Q: The target is monooxygenase YcnE from Pseudomonadota: MATHMKTTALLKARPGKEGELIALLRSLASNSRSEPGNLRWDLWQDQHDETTFIIDELYSDIDSVQAHRATPHFRNYTSRINELATRTAVTSRPLDVVS

The starting binder is this nanobody, numbered sequentially along its chain: QVQLQESGGGLVQPGGSLRLSCAASGYLFRNYAMNWVRQAPGEGREWVSGIGGNPSNTYYADSVKGRFTIARDNVKNTLYLLMDSLKSDDTAVYYCARLGYDERTNRPIDYWGQGTQVTVSS

This is the structural model for those sequences.
């Protein structure tokens, strides 16, 4: 059985870049959700800090993660993200996950 | 060292077909997704198609869906692109690529072949 893969990203918008960041993230969301192997792509905002965001991504397998990273929309996103925000991301396999 | 060598390009009339091949060496081919990327004269690179380590996991740009088929042979370490119904705007250099990403540095880790020319003209 294929192993689902999760990517979690934490983003903090640079001052004055929140609008541009949200626009970029919404475009990434739409395109990422169209990928055959994407199971979830959700954008969350910190309830106390409007400049801090979490992206919750789920992929059907490692092949799907690698496919995502090769797409034009992901590469456009990574080429622009550092001017708009700081980004920390981790891609993880299940260790103890409830379905 | 990762090495990728494309072949099979050439001149073809509109509506014609070609099969591109890419011989891979220097890594455990079956563990990595592979991609075709093309570059038309005077333009940037355009991702065309990808395939997972599992050959049934295939992905296509909208511009080529239904006309191109990506495949791989994990025994021969070879990537293929079967191109049907070719159009003049498919004219490009086609690259075999292993496209990766280093999450720690937020940078691509890419390996490219030298490319093979496909020309579609009447």
């Amino acid at each position: 059985m294929a192993t689902h893969m999760k990517t979690t990203a934490l983003l903090k918008a640079r001052p004055g870049k929140e609008g541009e960041l949200i626009a970029l993230l919404r475009s990434l969301a739409s395109n990422s959700r169209s990928e055959p192997g994407n199971l979830r792509w959700d954008l969350w905002q910190d309830q106390h800090d409007e400049t801090t965001f979490i992206i919750d991504e789920l992929y059907s397998d490692i092949d799907s993660v690698q496919a995502h990273r090769a797409t034009p929309h992901f590469r456009n996103y990574t080429s622009r993200i550092n001017e708009l925000a700081t980004r920390t991301a981790v891609t993880s396999r299940p260790l103890d996950v409830v379905s | 060292q990762v090495q990728l060598q494309e072949s099979g390009g050439g001149l073809v009339q509109p509506g014609g077909s070609l099969r591109l091949s890419c011989a891979a060496s220097g890594y455990l081919f079956r563990n990595y997704a592979m991609n075709w990327v093309r570059q038309a004269p005077g333009e940037g690179r355009e991702w065309v198609s990808g395939i997972g380590g599992n050959p049934s996991n295939t992905y296509y740009a909208d511009s080529v869906k239904g006309r191109f088929t990506i495949a791989r042979d994990n025994v021969k370490n070879t990537l293929y692109l079967l191109m049907d119904s070719l159009k003049s705007d498919d004219t490009a250099v086609y690259y075999c690529a292993r496209l990766g990403y280093d999450e720690r540095t937020n940078r691509p880790i890419d390996y490219w072949g030298q490319g093979t020319q496909v020309t579609v003209s009447s």

A: All structures and outcomes here are computed predictions, not measurements, and real binding may differ.

Q: The first candidate is p.Gly53His in the binder's CDR2, where the glycine backbone hydrogen-bonds to target Asp63. What is the predicted effect on binding?

A: Improvement. Histidine keeps the backbone bond and adds a side-chain hydrogen bond and packing against Asp63. That probably outweighs the contacts lost between binder Ala33 and target Gln66, and between binder Tyr59 and target Pro36. The change is kept.

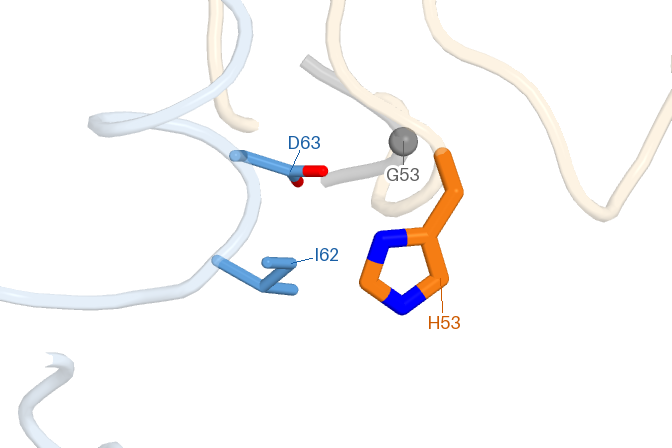
The p.Gly53His change beside target Ile62 and Asp63, with the old side chain gray, the new one orange and target residues blue. Dashes in these pictures mark polar contacts in a single prediction; the description keeps to bonds found in a majority of the models.

Q: Binder Tyr59, also in CDR2, rests against target Ala67. What consequence does p.Tyr59Ile have, relative to the best design so far?

A: Predicted binding becomes much weaker. No reliable pose emerges, so new contacts are unknown. A short, branched side chain may be a poor substitute for the broad ring.

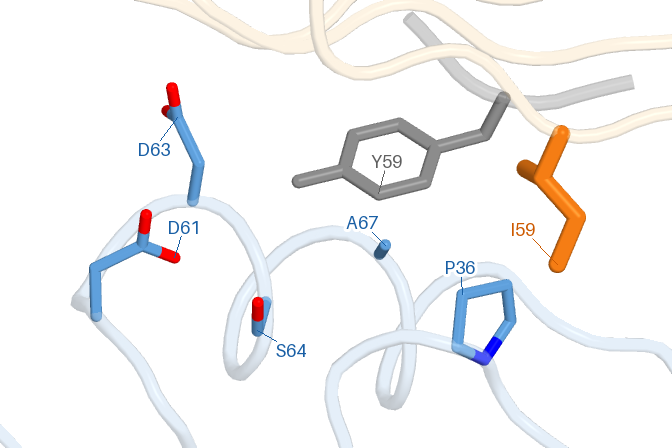
The p.Tyr59Ile change with target Pro36, Asp63 and Ala67.

Q: Gly52 in CDR2 only grazes target Asp63. Verdict on p.Gly52Lys?

A: Strongly detrimental, as modelled. The binder cannot be placed with confidence. Although lysine could complement the nearby acidic residues, there may be no room for it.

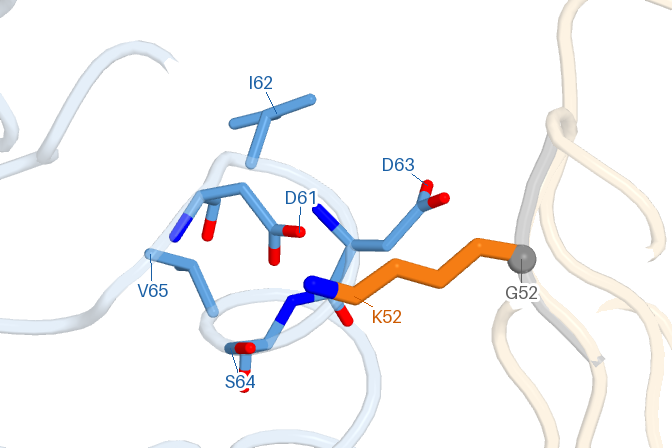
The p.Gly52Lys variant laid onto the earlier design's pose, near target Asp61, Asp63 and Ser64.

Q: Glu103 in CDR3 forms a salt bridge with target Arg69, hydrogen-bonds to target Thr91 and packs against both. Does p.Glu103His strengthen or weaken the complex?

A: It is predicted to weaken it. Histidine makes only a hydrogen bond to Arg69. Losing the charge pair and the hold on Thr91 is the likely cost.

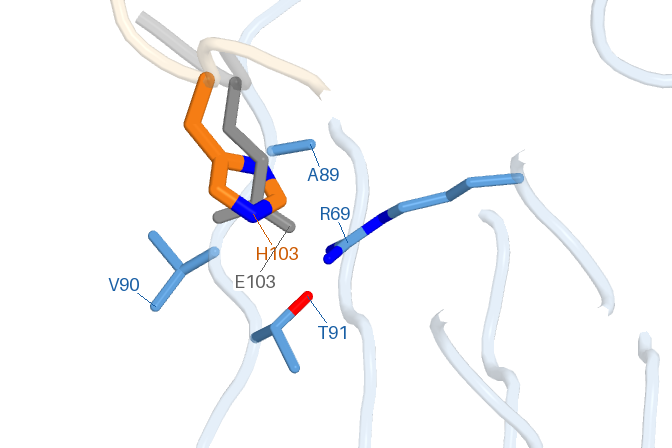
The p.Glu103His change with target Arg69 and Thr91.

Q: Back at binder Tyr59, which lies against target Ala67, would binding be better or worse after p.Tyr59Arg?

A: Worse, the prediction suggests. Arginine still touches Ala67 and even hydrogen-bonds to its backbone, so the contacts don't explain the decline. Together with isoleucine, it hints that the aromatic shape matters.

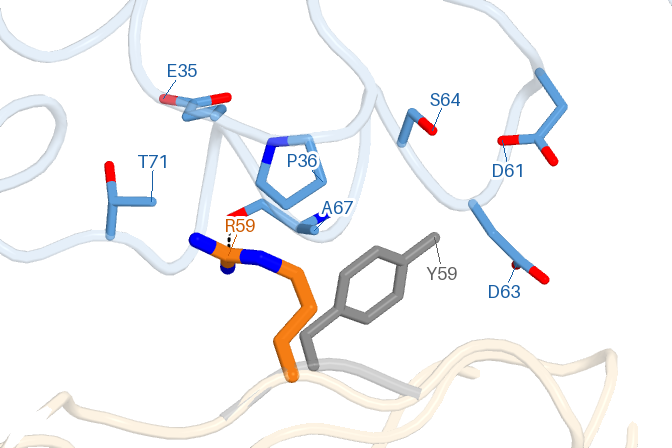
The p.Tyr59Arg change with target Glu35, Pro36 and Ala67.

Q: Binder Glu103 still has its salt bridge to target Arg69 and hydrogen bonds to Thr91. Is binding better after p.Glu103Leu, or not?

A: Not better; it is predicted to be about the same. Leucine lies against target Arg69, Ala89, Val90 and Thr91, so broader nonpolar contact seems to offset the lost polar bonds. Glutamate stays.

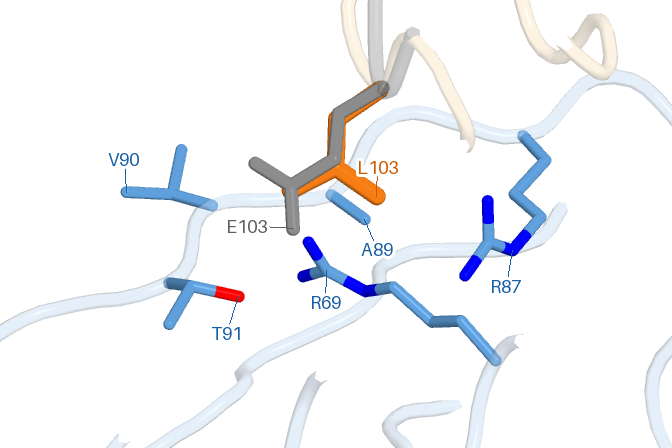
The p.Glu103Leu change with target Arg69, Ala89, Val90 and Thr91.

Q: The backbone of Gly100 in CDR3 hydrogen-bonds to target Arg75. Describe the expected binding consequence of p.Gly100Pro.

A: Decline. Proline merely brushes target Gln66 and Arg75. The backbone of binder Leu99 bonds to Arg75 instead, while binder Tyr101 loses its hydrogen bond to target Arg87. The rigid proline probably reshapes the loop.

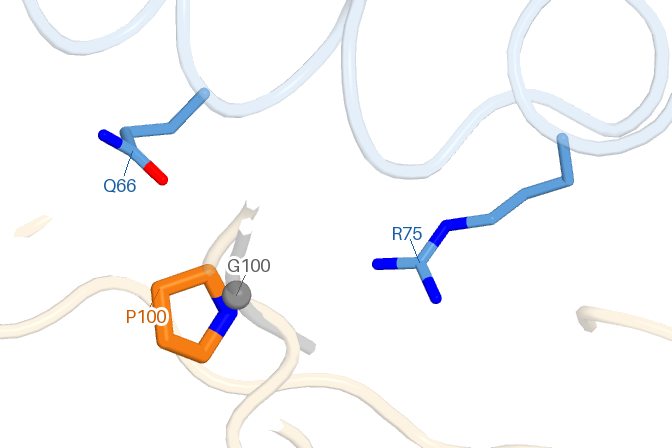
The p.Gly100Pro change with target Gln66 and Arg75.

Q: Asp110 in CDR3 makes a salt bridge with target Arg75. What does p.Asp110Gly do to binding?

A: It is expected to become weaker. Glycine hardly reaches Arg75, and binder Glu103 stops packing against target Arg69. Binder Leu99, Tyr101 and Thr105 gain contacts with target Arg75, Arg87 and Asn82, respectively, but these apparently cannot replace the charge pair.

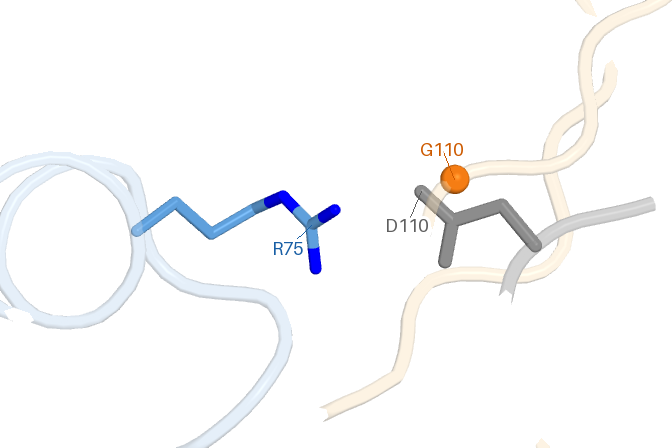
The p.Asp110Gly change with target Arg75.

Q: Pro108 in CDR3 has only glancing contact with target Arg75. Verdict on p.Pro108Tyr?

A: Beneficial, as computed. Tyrosine packs against target Arg75 and Thr78 and hydrogen-bonds to the backbone of Arg69, plausibly filling unused space. Binder Asn106 trades a bond to the backbone of target Arg87 for contacts with Thr78, binder Glu103 shifts its packing from target Arg69 to Ala89, and binder Gly100 loses its bond to Arg75. This becomes the best design so far.

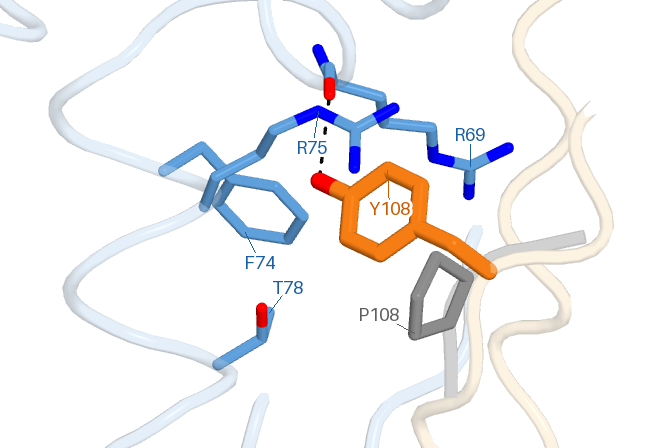
The p.Pro108Tyr change with target Arg69, Arg75 and Thr78.

Q: Tyr101 in CDR3 nestles against target Arg69, Phe74 and Thr78 and hydrogen-bonds to Arg87. Does p.Tyr101Phe strengthen or weaken the complex?

A: It greatly weakens the modelled complex. The ring keeps its packing, but without the hydroxyl the Arg87 bond disappears, and binder Asn106 lets go of Thr78. That hydroxyl may both anchor the ring and organize the surrounding loop.

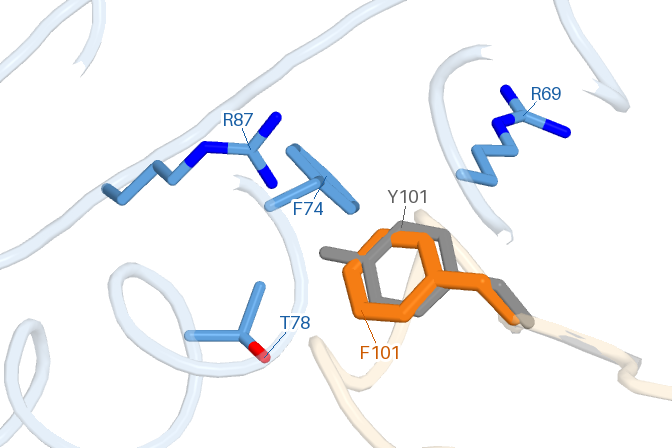
The p.Tyr101Phe change with target Arg69, Phe74, Thr78 and Arg87.

Q: Leu99 in CDR3 sits against target Ala70. Would the binder bind better or worse after p.Leu99Phe?

A: Better, by prediction. Phenylalanine keeps Ala70 and also reaches target Arg75, whose long side chain likely suits a flat ring. The change is carried forward with His53 and Tyr108.

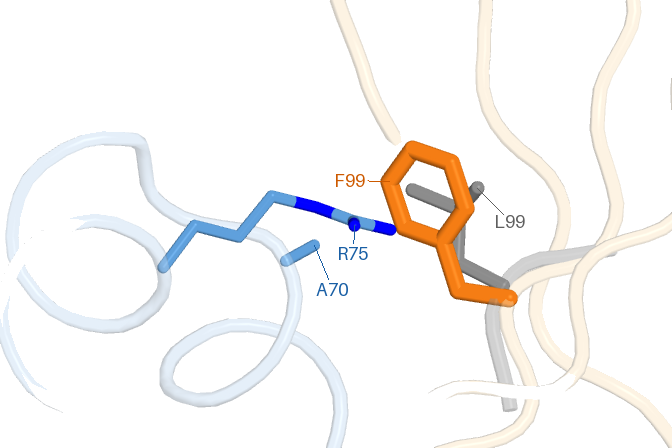
The p.Leu99Phe change with target Ala70 and Arg75.

Q: Binder His53 holds target Asp63 through packing and hydrogen bonds. Is binding better after the reversion p.His53Gly, or not?

A: No, it is predicted to be far worse, with no dependable pose. The histidine's grip on Asp63 appears to matter even with the CDR3 gains in place.

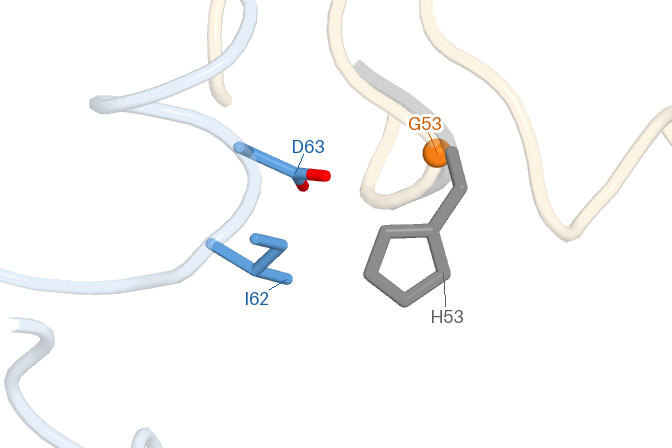
The p.His53Gly change with target Ile62 and Asp63.

Q: Asn35 in CDR1 scarcely meets target Ala70. A verdict on the predicted effect of p.Asn35Phe?

A: Decline. Phenylalanine adds packing against target Ala67 and Ala70, so contacts alone don't account for it. The ring might crowd the binder's own loops.

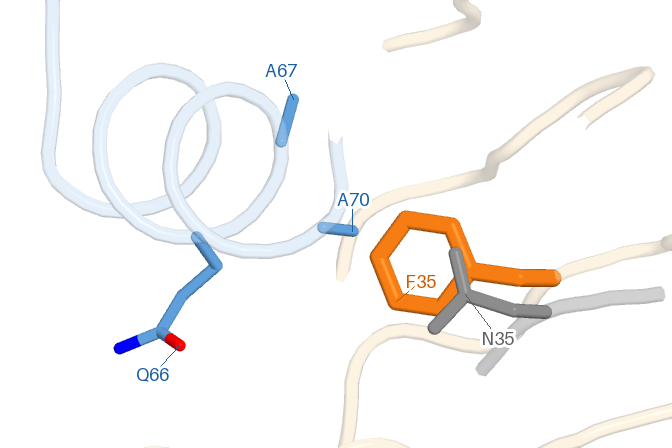
The p.Asn35Phe change with target Gln66, Ala67 and Ala70.

Q: Ala33 in CDR1 now just skims target Gln66. What consequence does p.Ala33Trp have?

A: Computed binding becomes weaker. Tryptophan lies against target Gln66, Ala67 and Ala70, which again leaves the loss unexplained. Perhaps CDR1 sits too close to this helix for such bulk.

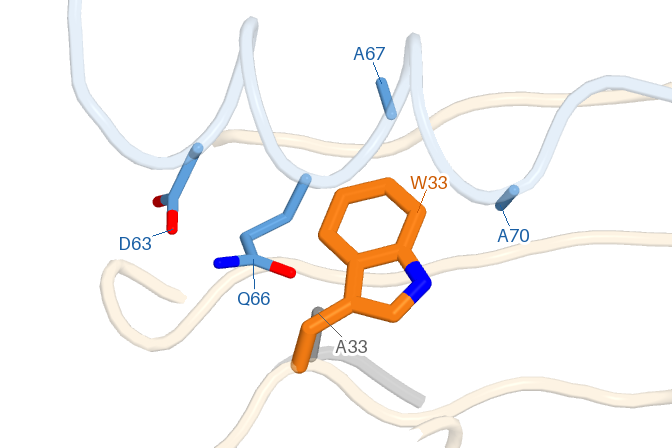
The p.Ala33Trp change with target Gln66, Ala67 and Ala70.

Q: Binder Glu103 now packs against target Ala89, Val90 and Thr91, retaining its Arg69 salt bridge and Thr91 hydrogen bonds. Verdict on p.Glu103Thr?

A: Detrimental, in the prediction. Threonine hydrogen-bonds to target Arg69 and Thr91, bonds through its backbone to Arg87, and touches Ala89 and Val90. Binder Trp47 gains contact with target Ala70, but binder Asn106 loses its Arg87 bond. Like histidine, threonine offers Arg69 neither glutamate's charge nor leucine's packing, which may be the shortfall.

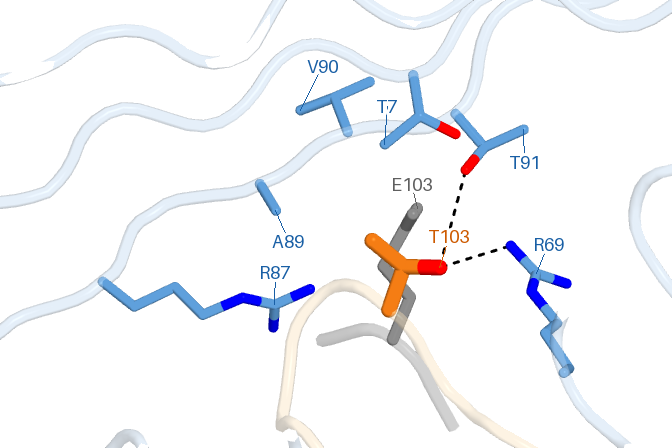
The p.Glu103Thr change with target Arg69, Arg87, Ala89, Val90 and Thr91.

Q: Binder Asp110 still pairs with target Arg75. Does p.Asp110Tyr strengthen or weaken the complex?

A: It is expected to weaken it severely, and no trustworthy pose remains. As with glycine, the negative charge is gone, and the added bulk may compound the loss.

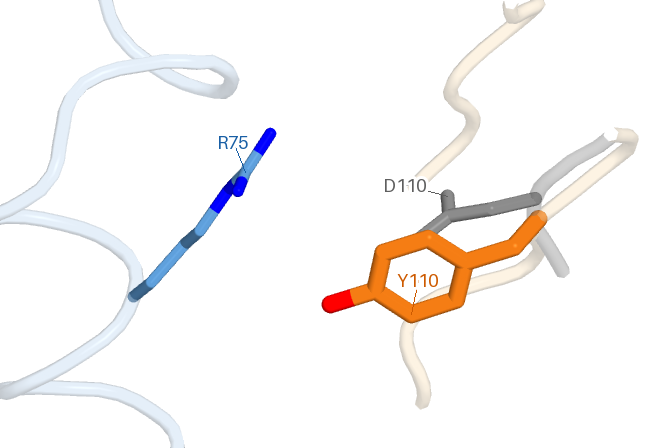
The p.Asp110Tyr change with target Arg75.

Q: Which candidate is best overall?

A: The one carrying p.Gly53His/p.Leu99Phe/p.Pro108Tyr. It is predicted to bind far better than the starting nanobody, with moderate confidence in the modelled interface.

Its sequence is: QVQLQESGGGLVQPGGSLRLSCAASGYLFRNYAMNWVRQAPGEGREWVSGIGHNPSNTYYADSVKGRFTIARDNVKNTLYLLMDSLKSDDTAVYYCARFGYDERTNRYIDYWGQGTQVTVSS

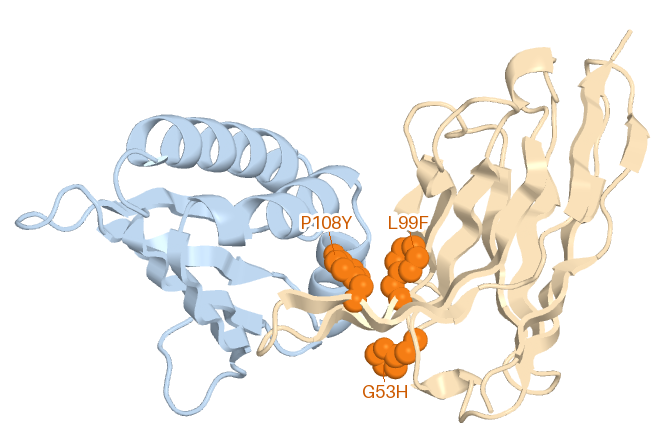
The whole final complex, with the target pale blue, the binder pale orange and side chains that differ from the start as orange spheres.

Q: What does this target want from a binder?

A: In CDR2, the predictions favor histidine at 53, joining binder Asn54 and Asn57 around target Asp63, and tyrosine at 59 against target Pro36 and Ala67. Framework Trp47 rests on target Pro72, though its importance is untested.

In CDR3, they favor aromatic rings at 99 and 108 against target Arg75, with aspartate at 110 to pair with its charge. Position 101 calls for tyrosine, whose hydroxyl reaches target Arg87. Position 103 accepts glutamate for a salt bridge to target Arg69, or leucine for broad packing there and along the neighboring strand.

They disfavor large rings at binder positions 33 and 35, lysine at 52, glycine at 53, isoleucine or arginine at 59, proline at 100, and histidine or threonine at 103, as well as losing the hydroxyl at 101 or the charge at 110. Extra contact alone does not ensure better predicted binding.